User: The target is phosphopantetheine adenylyltransferase from Erysipelotrichaceae.

Target sequence: MTRAAFCGSFDPVTVGHIDLIKRAAPLFEEVIVFVSVNSSKSEAWSAATRKRWIEEAVCGLNNVRVEIQNGLSVDACKQAGARVLLRGIRPEDSAYEANMAYVNSQIDPSIETLCLFASAGMEHISSSNVREMLRYHVSIEGLVPDCVLKDLQPDFYHGEISL

Starting minibinder: SDDDDGGGGAAEKRAEIRQYFAYFVERSEGVDPARVQRMRDFIRQSRDVPAMMPTLLELLPLVLEAARQ

Co-folded model of the target and the binder:
Amino acid sequence: MTRAAFCGSFDPVTVGHIDLIKRAAPLFEEVIVFVSVNSSKSEAWSAATRKRWIEEAVCGLNNVRVEIQNGLSVDACKQAGARVLLRGIRPEDSAYEANMAYVNSQIDPSIETLCLFASAGMEHISSSNVREMLRYHVSIEGLVPDCVLKDLQPDFYHGEISL
Amino acid sequence: SDDDDGGGGAAEKRAEIRQYFAYFVERSEGVDPARVQRMRDFIRQSRDVPAMMPTLLELLPLVLEAARQ
Repeated sequence: MTRAAFCGSFDPVTVGHIDLIKRAAPLFEEVIVFVSVNSSKSEAWSAATRKRWIEEAVCGLNNVRVEIQNGLSVDACKQAGARVLLRGIRPEDSAYEANMAYVNSQIDPSIETLCLFASAGMEHISSSNVREMLRYHVSIEGLVPDCVLKDLQPDFYHGEISL
Repeated sequence: SDDDDGGGGAAEKRAEIRQYFAYFVERSEGVDPARVQRMRDFIRQSRDVPAMMPTLLELLPLVLEAARQ
């Protein structure tokens, strides 16, 4: 059975990301989630914070682990012994993802890109949209895991249900 | 709106392309430096993901061919 790497900024992690991880976990021996550090982009939260949020959100899955990495996605795959690079896509992403799959296959032909489509009802959920809503003080409830909501908008967190 | 795209918004795609491009520039010793510099200037200035991708796709095979020499 093979391992898959799922790379991204997760700034912050969304329920769309968690859905993809949960759907991928039963398909692989292990899913390694890599929190990217990319010097070409300003991150809103530290890599350590972004990692912790994912760990808390997936704590019920025994074959998922989270790492921080500062290289290319294919380097993360090599480091983890993963032969599958997992990507989430929407229809508008297909040309970009096909080109990135070609680029990655030229770097390491042994690594296969596998794309999962966003689940119905989650196509519109994005980290950038969450950050924009935070900027304008709009509730992000239902868009992010509870641990993220609790940290970023405690006034909207309704812990009485989450026993 | 392209900047607000889920999971792969334009800003994230630009950052990813620039990361991969920088990776190949570091390995471009055997490629014409003037050609590489023109590509770097374009990648730095552009905000248009569809326009940036061909430049990344152009540099990659040049780096791989040079490495085989």

All structures and outcomes discussed here are computed predictions, with no binding measurements behind them. What does P54A do to the binder?

Model: P54A is predicted to be beneficial, and this variant becomes the parent sequence. Position 54, in binder helix 3, has no stable contact with the target as proline or alanine. Elsewhere, binder K13 gains a backbone hydrogen bond with target Y96, while binder Q19 stops resting against target N38. Alanine suits a helix better than proline does, so the benefit may come indirectly from the shape of helix 3.

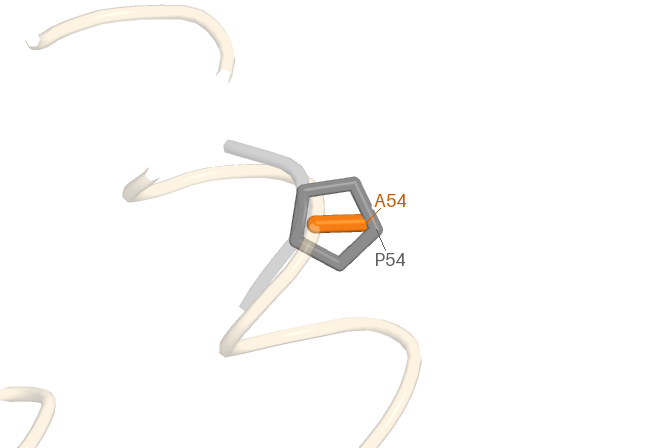
P54A is shown with the old side chain gray and the new one orange; target residues, blue in close-ups, are too distant to appear here. In every panel, a dashed line is a polar contact in that particular model; some don't hold up in repeat predictions, and the text doesn't count them.

User: What about Y23F+F24L?

Model: The pair is predicted to be neutral, so the parent sequence stays. In binder helix 1, F23 lies against target L72 and I107 as Y23 does, suggesting that the hydroxyl is dispensable. The smaller L24 loses the contacts of F24 with target V103 and I107, and the binder shifts on the target. The contacts do not explain why that loss is tolerated.

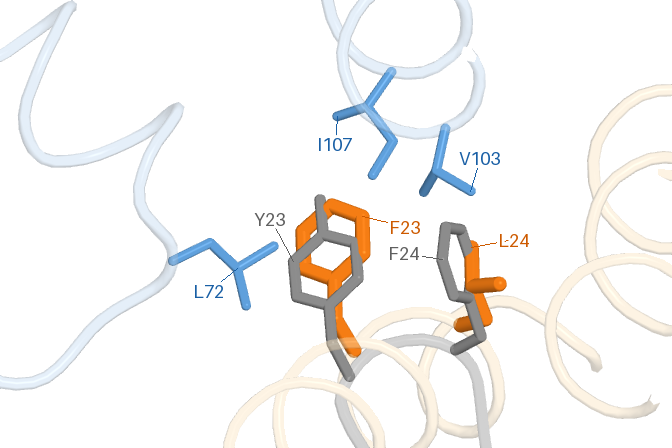
Y23F+F24L is shown with target L72, V103 and I107.

User: How does I43V fare?

Model: By the score it is level with the parent sequence, and it is not kept. The change shortens a hydrophobic side chain in binder helix 2 by one carbon, and neither version has a lasting contact with the target.

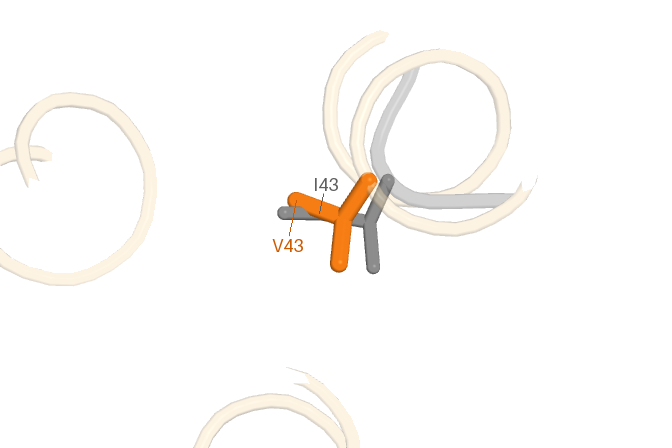
I43V is shown with no target residue near enough to draw.

User: What happens with L57Y+L60N?

Model: This variant is far inferior by the score and is discarded. In binder helix 3, L57 sits against target N99 and Y102, and L60 against target Y102, V103 and Q106. The larger Y57 keeps its neighbours, adds target V103 and hydrogen bonds to target N99, but N60 only grazes target Q106, and the binder moves. Replacing a well-packed leucine with a polar side chain plausibly costs hydrophobic contact, though the bulk of tyrosine could also be responsible. Neither change is tested alone.

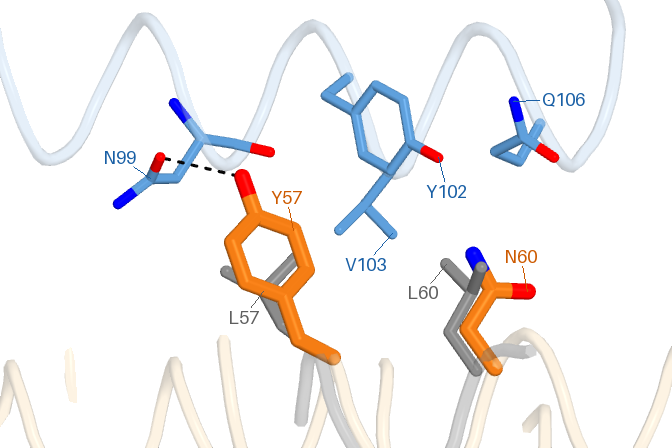
L57Y+L60N appears beside target N99, Y102, V103 and Q106.

User: And E29D?

Model: The prediction is neutral, leaving the parent sequence in place. This binder loop residue keeps its negative charge and has no steady partner on the target at either length. Binder Q19 regains its contact with target N38, without evident benefit.

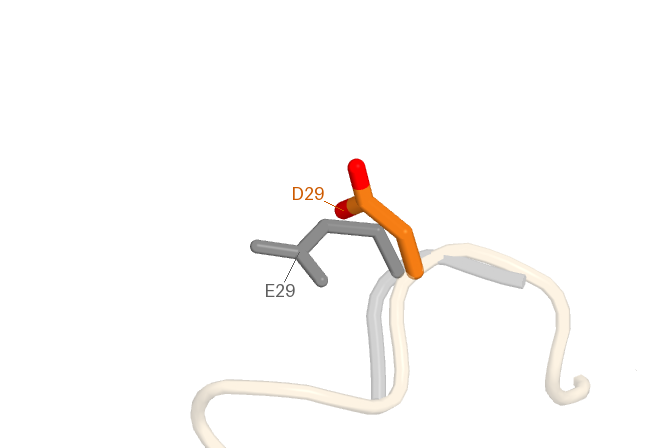
E29D is shown with no target residue in range.

User: What does K13Q do?

Model: K13Q is predicted to be neutral, and the parent sequence is unchanged. In binder helix 1, K13 forms a salt bridge with target D93 and meets target Y96 through both packing and a backbone hydrogen bond. Glutamine preserves both interactions with Y96 and hydrogen bonds to D93, so the positive charge appears unnecessary.

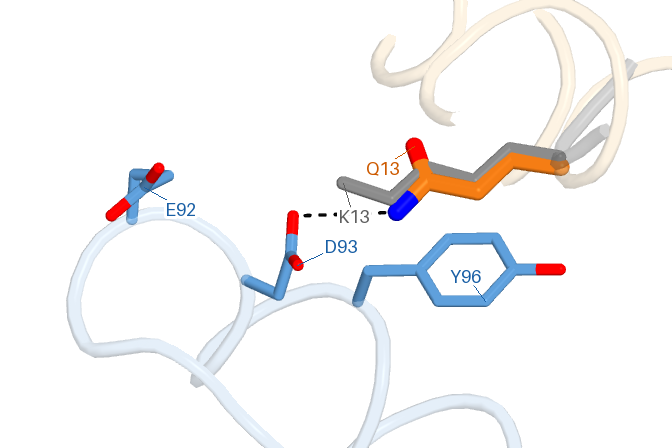
K13Q is shown with target E92, D93 and Y96.

User: How about Q45A?

Model: It is neither superior nor inferior by the score, and is not adopted. Alanine removes a polar side chain from binder helix 2, but neither residue engages the target consistently, so there is no direct interaction to lose.

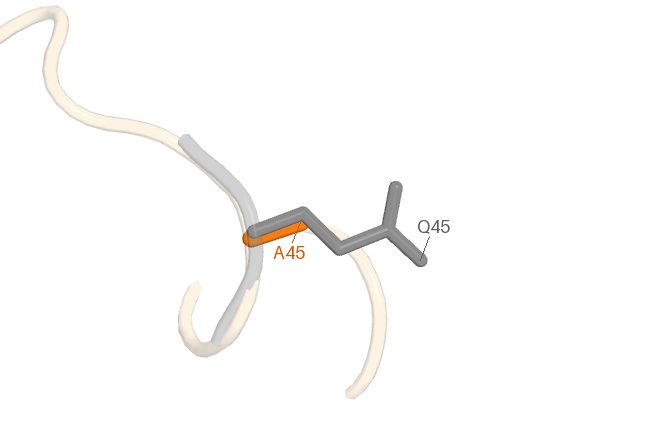
Q45A is shown without any nearby target residue.

User: What comes of I17T+L64F?

Model: Together they are predicted to be neutral, and neither is carried forward. In binder helix 1, I17 rests against target Y96, whereas T17 hydrogen bonds to it. In binder helix 3, L64 only brushes target Q106, whereas the larger F64 packs against it. Each change may be harmless, or a gain at one position may offset a loss at the other.

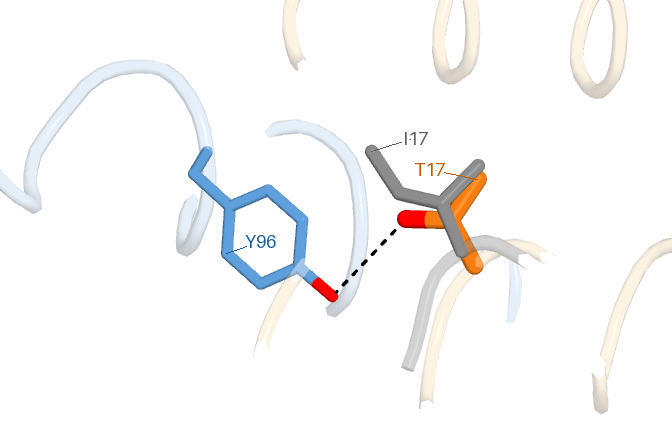
The I17T change appears next to target Y96.

User: What is the effect of K13W?

Model: The variant ties roughly with the parent sequence by the score and is set aside. Tryptophan gives up the lysine's salt bridge with target D93 and the backbone hydrogen bond with target Y96, and lies against both residues instead. Its broad ring may make up for the lost polar interactions.

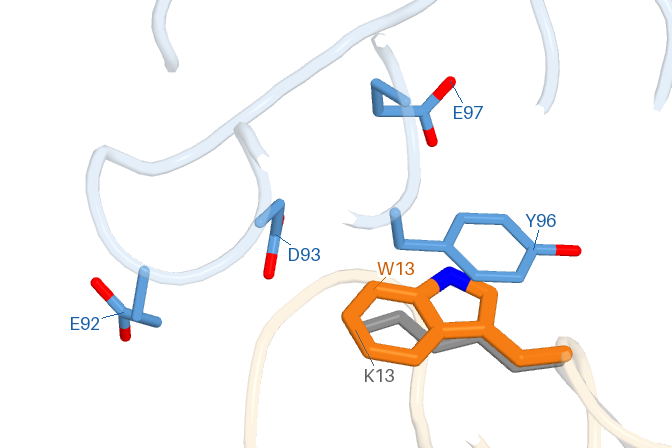
K13W is shown among target E92, D93, Y96 and E97.

User: And A15L?

Model: A15L is predicted to be neutral and is not kept. A15, in binder helix 1, makes only glancing contact with target N38 and K41, and leucine finds no stable contact with these polar residues. Binder Q19 also loses its hydrogen bond to the backbone of target G71 and its packing against target L72, at no apparent cost.

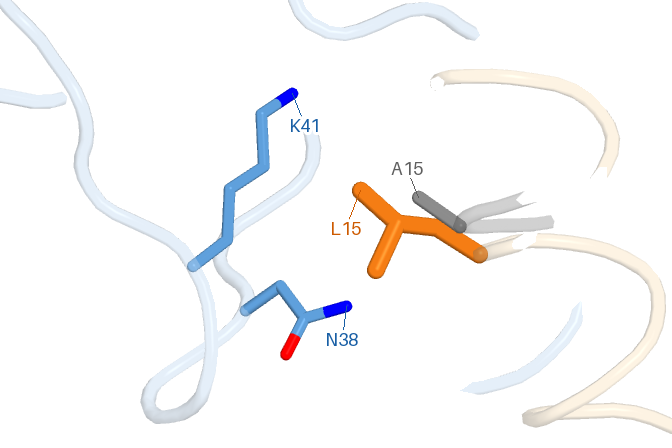
A15L is shown with target N38 and K41.

User: What about A15T?

Model: This change is also neutral in the prediction, so alanine stays. Threonine offers a hydroxyl to the polar neighbourhood, yet it only skims target N38 and K41, as alanine does. Binder Q19 again lets go of target G71 and L72, which suggests that those contacts contribute little.

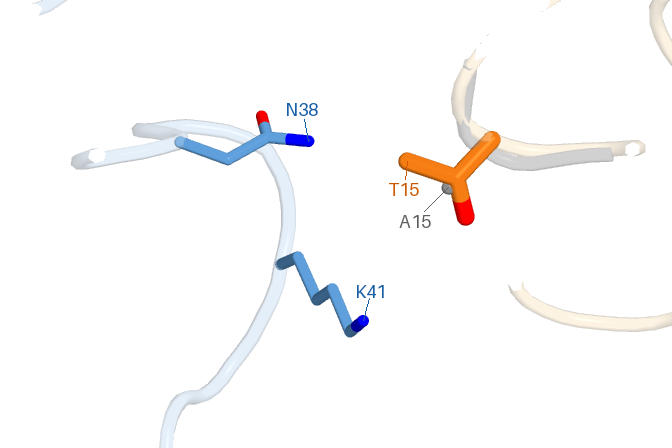
A15T appears beside target N38 and K41.

User: How does Y23M+M53L fare?

Model: It is predicted to be deleterious, and the parent sequence stands. In binder helix 1, Y23 spans target L72 and I107, while M23 reaches only L72. In binder helix 3, M53 lies against target Y96, N99 and M100, while the shorter, branched L53 misses M100.

The binder also repositions. Its R27 gains a salt bridge with target D75, but its K13 loses the backbone hydrogen bond with target Y96, its Q19 leaves target L72, and its Y20 leaves target I107. Thinner coverage of the hydrophobic surface is a likely cause, though the blame cannot be assigned to either change.

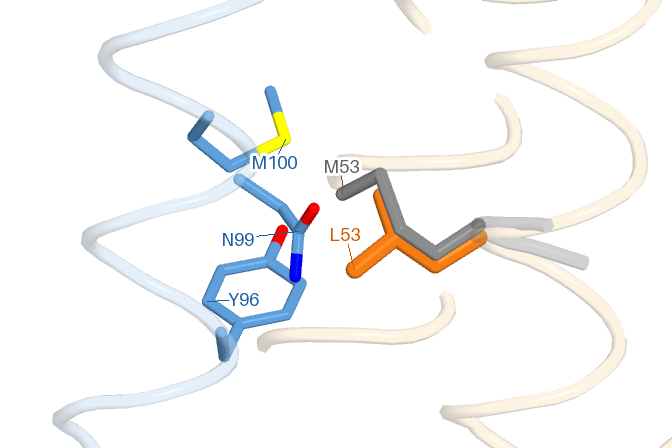
The M53L change is shown with target Y96, N99 and M100.

User: What does Q19N do?

Model: By the score it is comparable to the parent sequence, which is retained. Q19, in binder helix 1, hydrogen bonds to the backbone of target G71 and leans on target L72. Asparagine carries the same amide on a shorter arm and only grazes target N38, S40 and L72 as the binder shifts. This again suggests that the glutamine's contacts are dispensable.

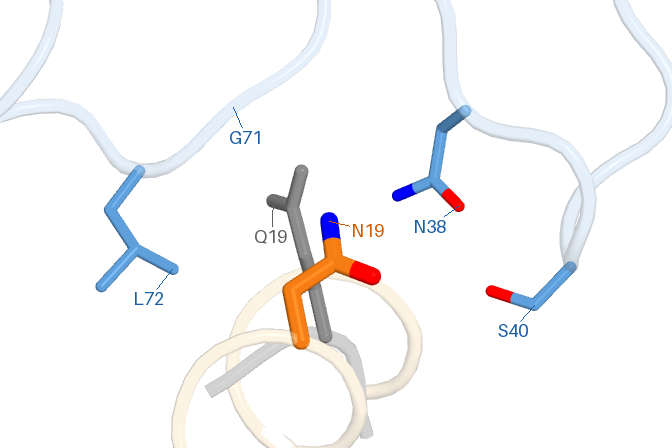
Q19N is shown with target N38, S40, G71 and L72.

User: What happens with Y20R?

Model: Y20R is predicted to be neutral and is not taken up. Y20, in binder helix 1, nestles among target L72, M100, V103, N104 and I107 and hydrogen bonds to N104. Arginine keeps that bond, adds one to target S73, and still lies against target M100 and V103. The binder moves, its E16 losing contact with target M100 and its F24 with target V103. Arginine's long stem and polar tip may partly mimic tyrosine, with the added bond offsetting lost packing.

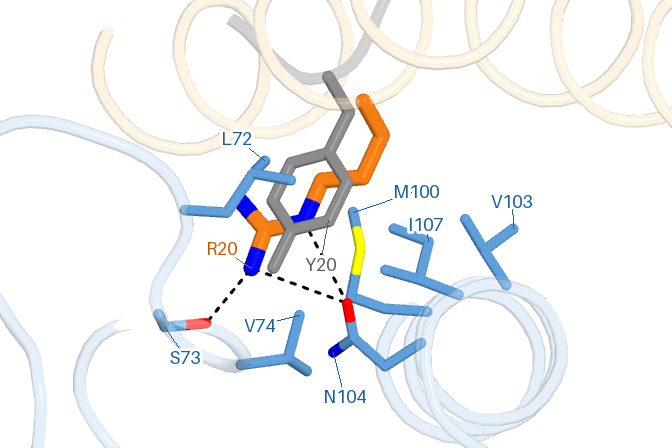
Y20R appears among target L72, S73, V74, M100, V103, N104 and I107.

User: How about G8N?

Model: The predicted effect is neutral, so glycine remains. G8, early in binder helix 1, has no persistent target contact. With asparagine there, a backbone hydrogen bond forms with target R90 and the binder's placement changes, but the extra bond brings no clear advantage.

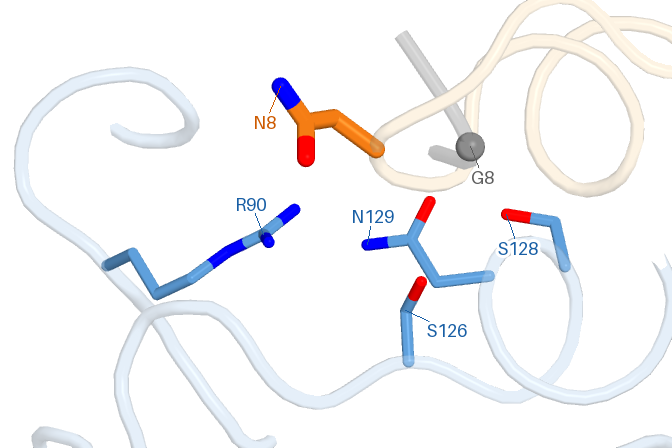
G8N is shown with target R90, S126, S128 and N129.

User: And L56I?

Model: L56I is on a par with the parent sequence by the score and is not kept. Both isomers pack from binder helix 3 against target V103, so this hydrophobic contact seems to tolerate either branching pattern. Binder A15 also settles against target K41.

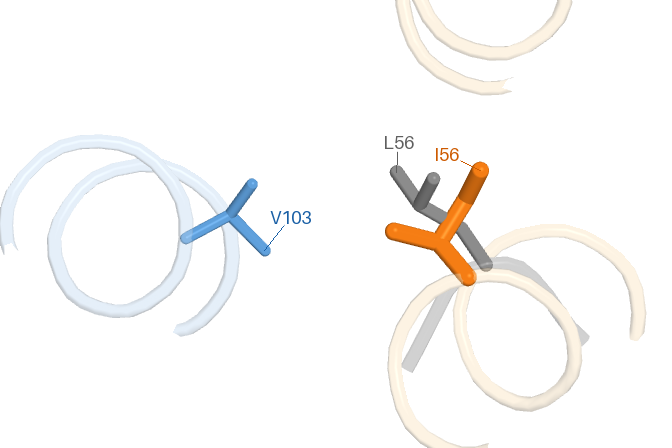
L56I appears next to target V103.

User: What is the effect of A15N?

Model: It is predicted to be neutral, and the parent sequence stays. Asparagine lightly touches target N38 and S40, where alanine lightly touches target N38 and K41. With leucine and threonine also neutral, binder position 15 looks like a tolerant site at the rim of the interface.

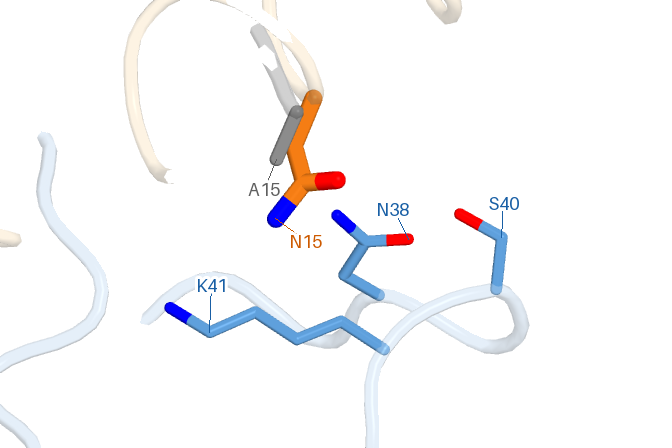
A15N is shown with target N38, S40 and K41.

User: What comes of K13Q+P61E?

Model: This variant is superior by the score and becomes the parent sequence. Binder Q13 again replaces the salt bridge to target D93 with a hydrogen bond and keeps its interactions with target Y96. In binder helix 3, P61 has no stable target contact, whereas E61 hydrogen bonds to target Y102, and the binder shifts.

Since K13Q alone is neutral on the same parent sequence, the gain probably depends on P61E, although the two could cooperate. Glutamate can accept a hydrogen bond from the tyrosine hydroxyl, and removing proline may also make the helix more regular.

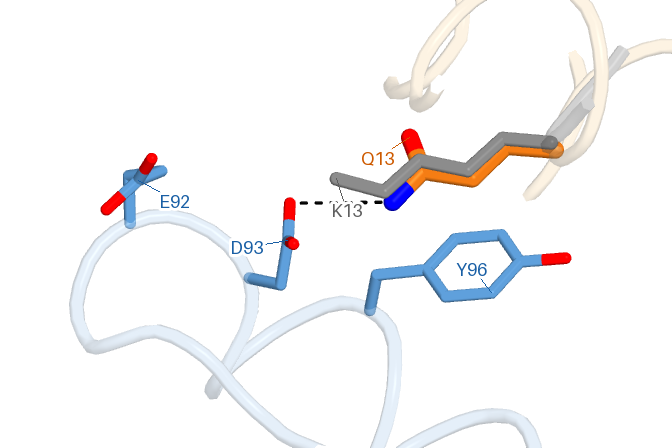
The K13Q change is shown with target E92, D93 and Y96.

User: Which design is best overall, and what does this target want from a binder?

Model: The best design carries K13Q+P54A+P61E. It is far superior to the starting design by the score, and its interface is predicted with confidence.

Final sequence: SDDDDGGGGAAEQRAEIRQYFAYFVERSEGVDPARVQRMRDFIRQSRDVPAMMATLLELLELVLEAARQ

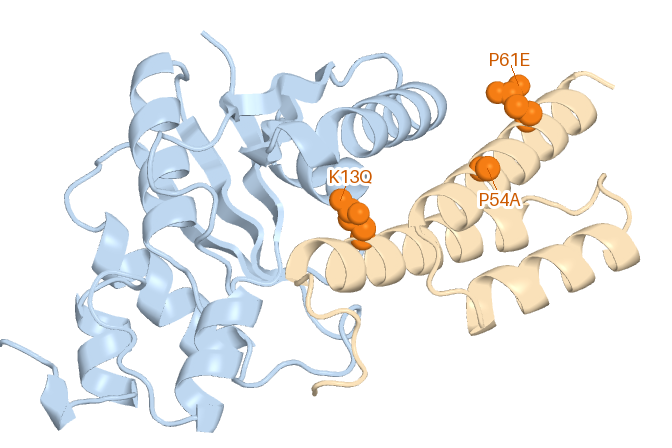
The final complex is shown with the target pale blue, the binder pale orange and the side chains changed by K13Q+P54A+P61E as orange spheres.

The predictions favor two binder helices covering the largely hydrophobic surface formed by target L72, Y96, M100, Y102, V103 and I107. On binder helix 1, they favor a large side chain at position 20 that can both pack and hydrogen bond to target N104, and are compatible with either tyrosine or phenylalanine at 23. Binder I17 and F24 add packing, and binder E16 forms a salt bridge with target R87, though no variant tests its importance.

On binder helix 3, the favored design has methionine at 53, leucine or equally isoleucine at 56, and leucines at 57 and 60, flanked by contacts from V49 and L64. The predictions also favor helix-friendly residues in place of proline: alanine at 54 and, alongside Q13, a glutamate at 61 that reaches target Y102.

Binder positions 13, 15 and 19 tolerate the substitutions tried, and the changes at 8, 29, 43 and 45 offer no predicted gain. The changes to avoid are Y23M+M53L and especially L57Y+L60N, both of which give up some hydrophobic packing and are predicted to be deleterious despite adding a polar interaction.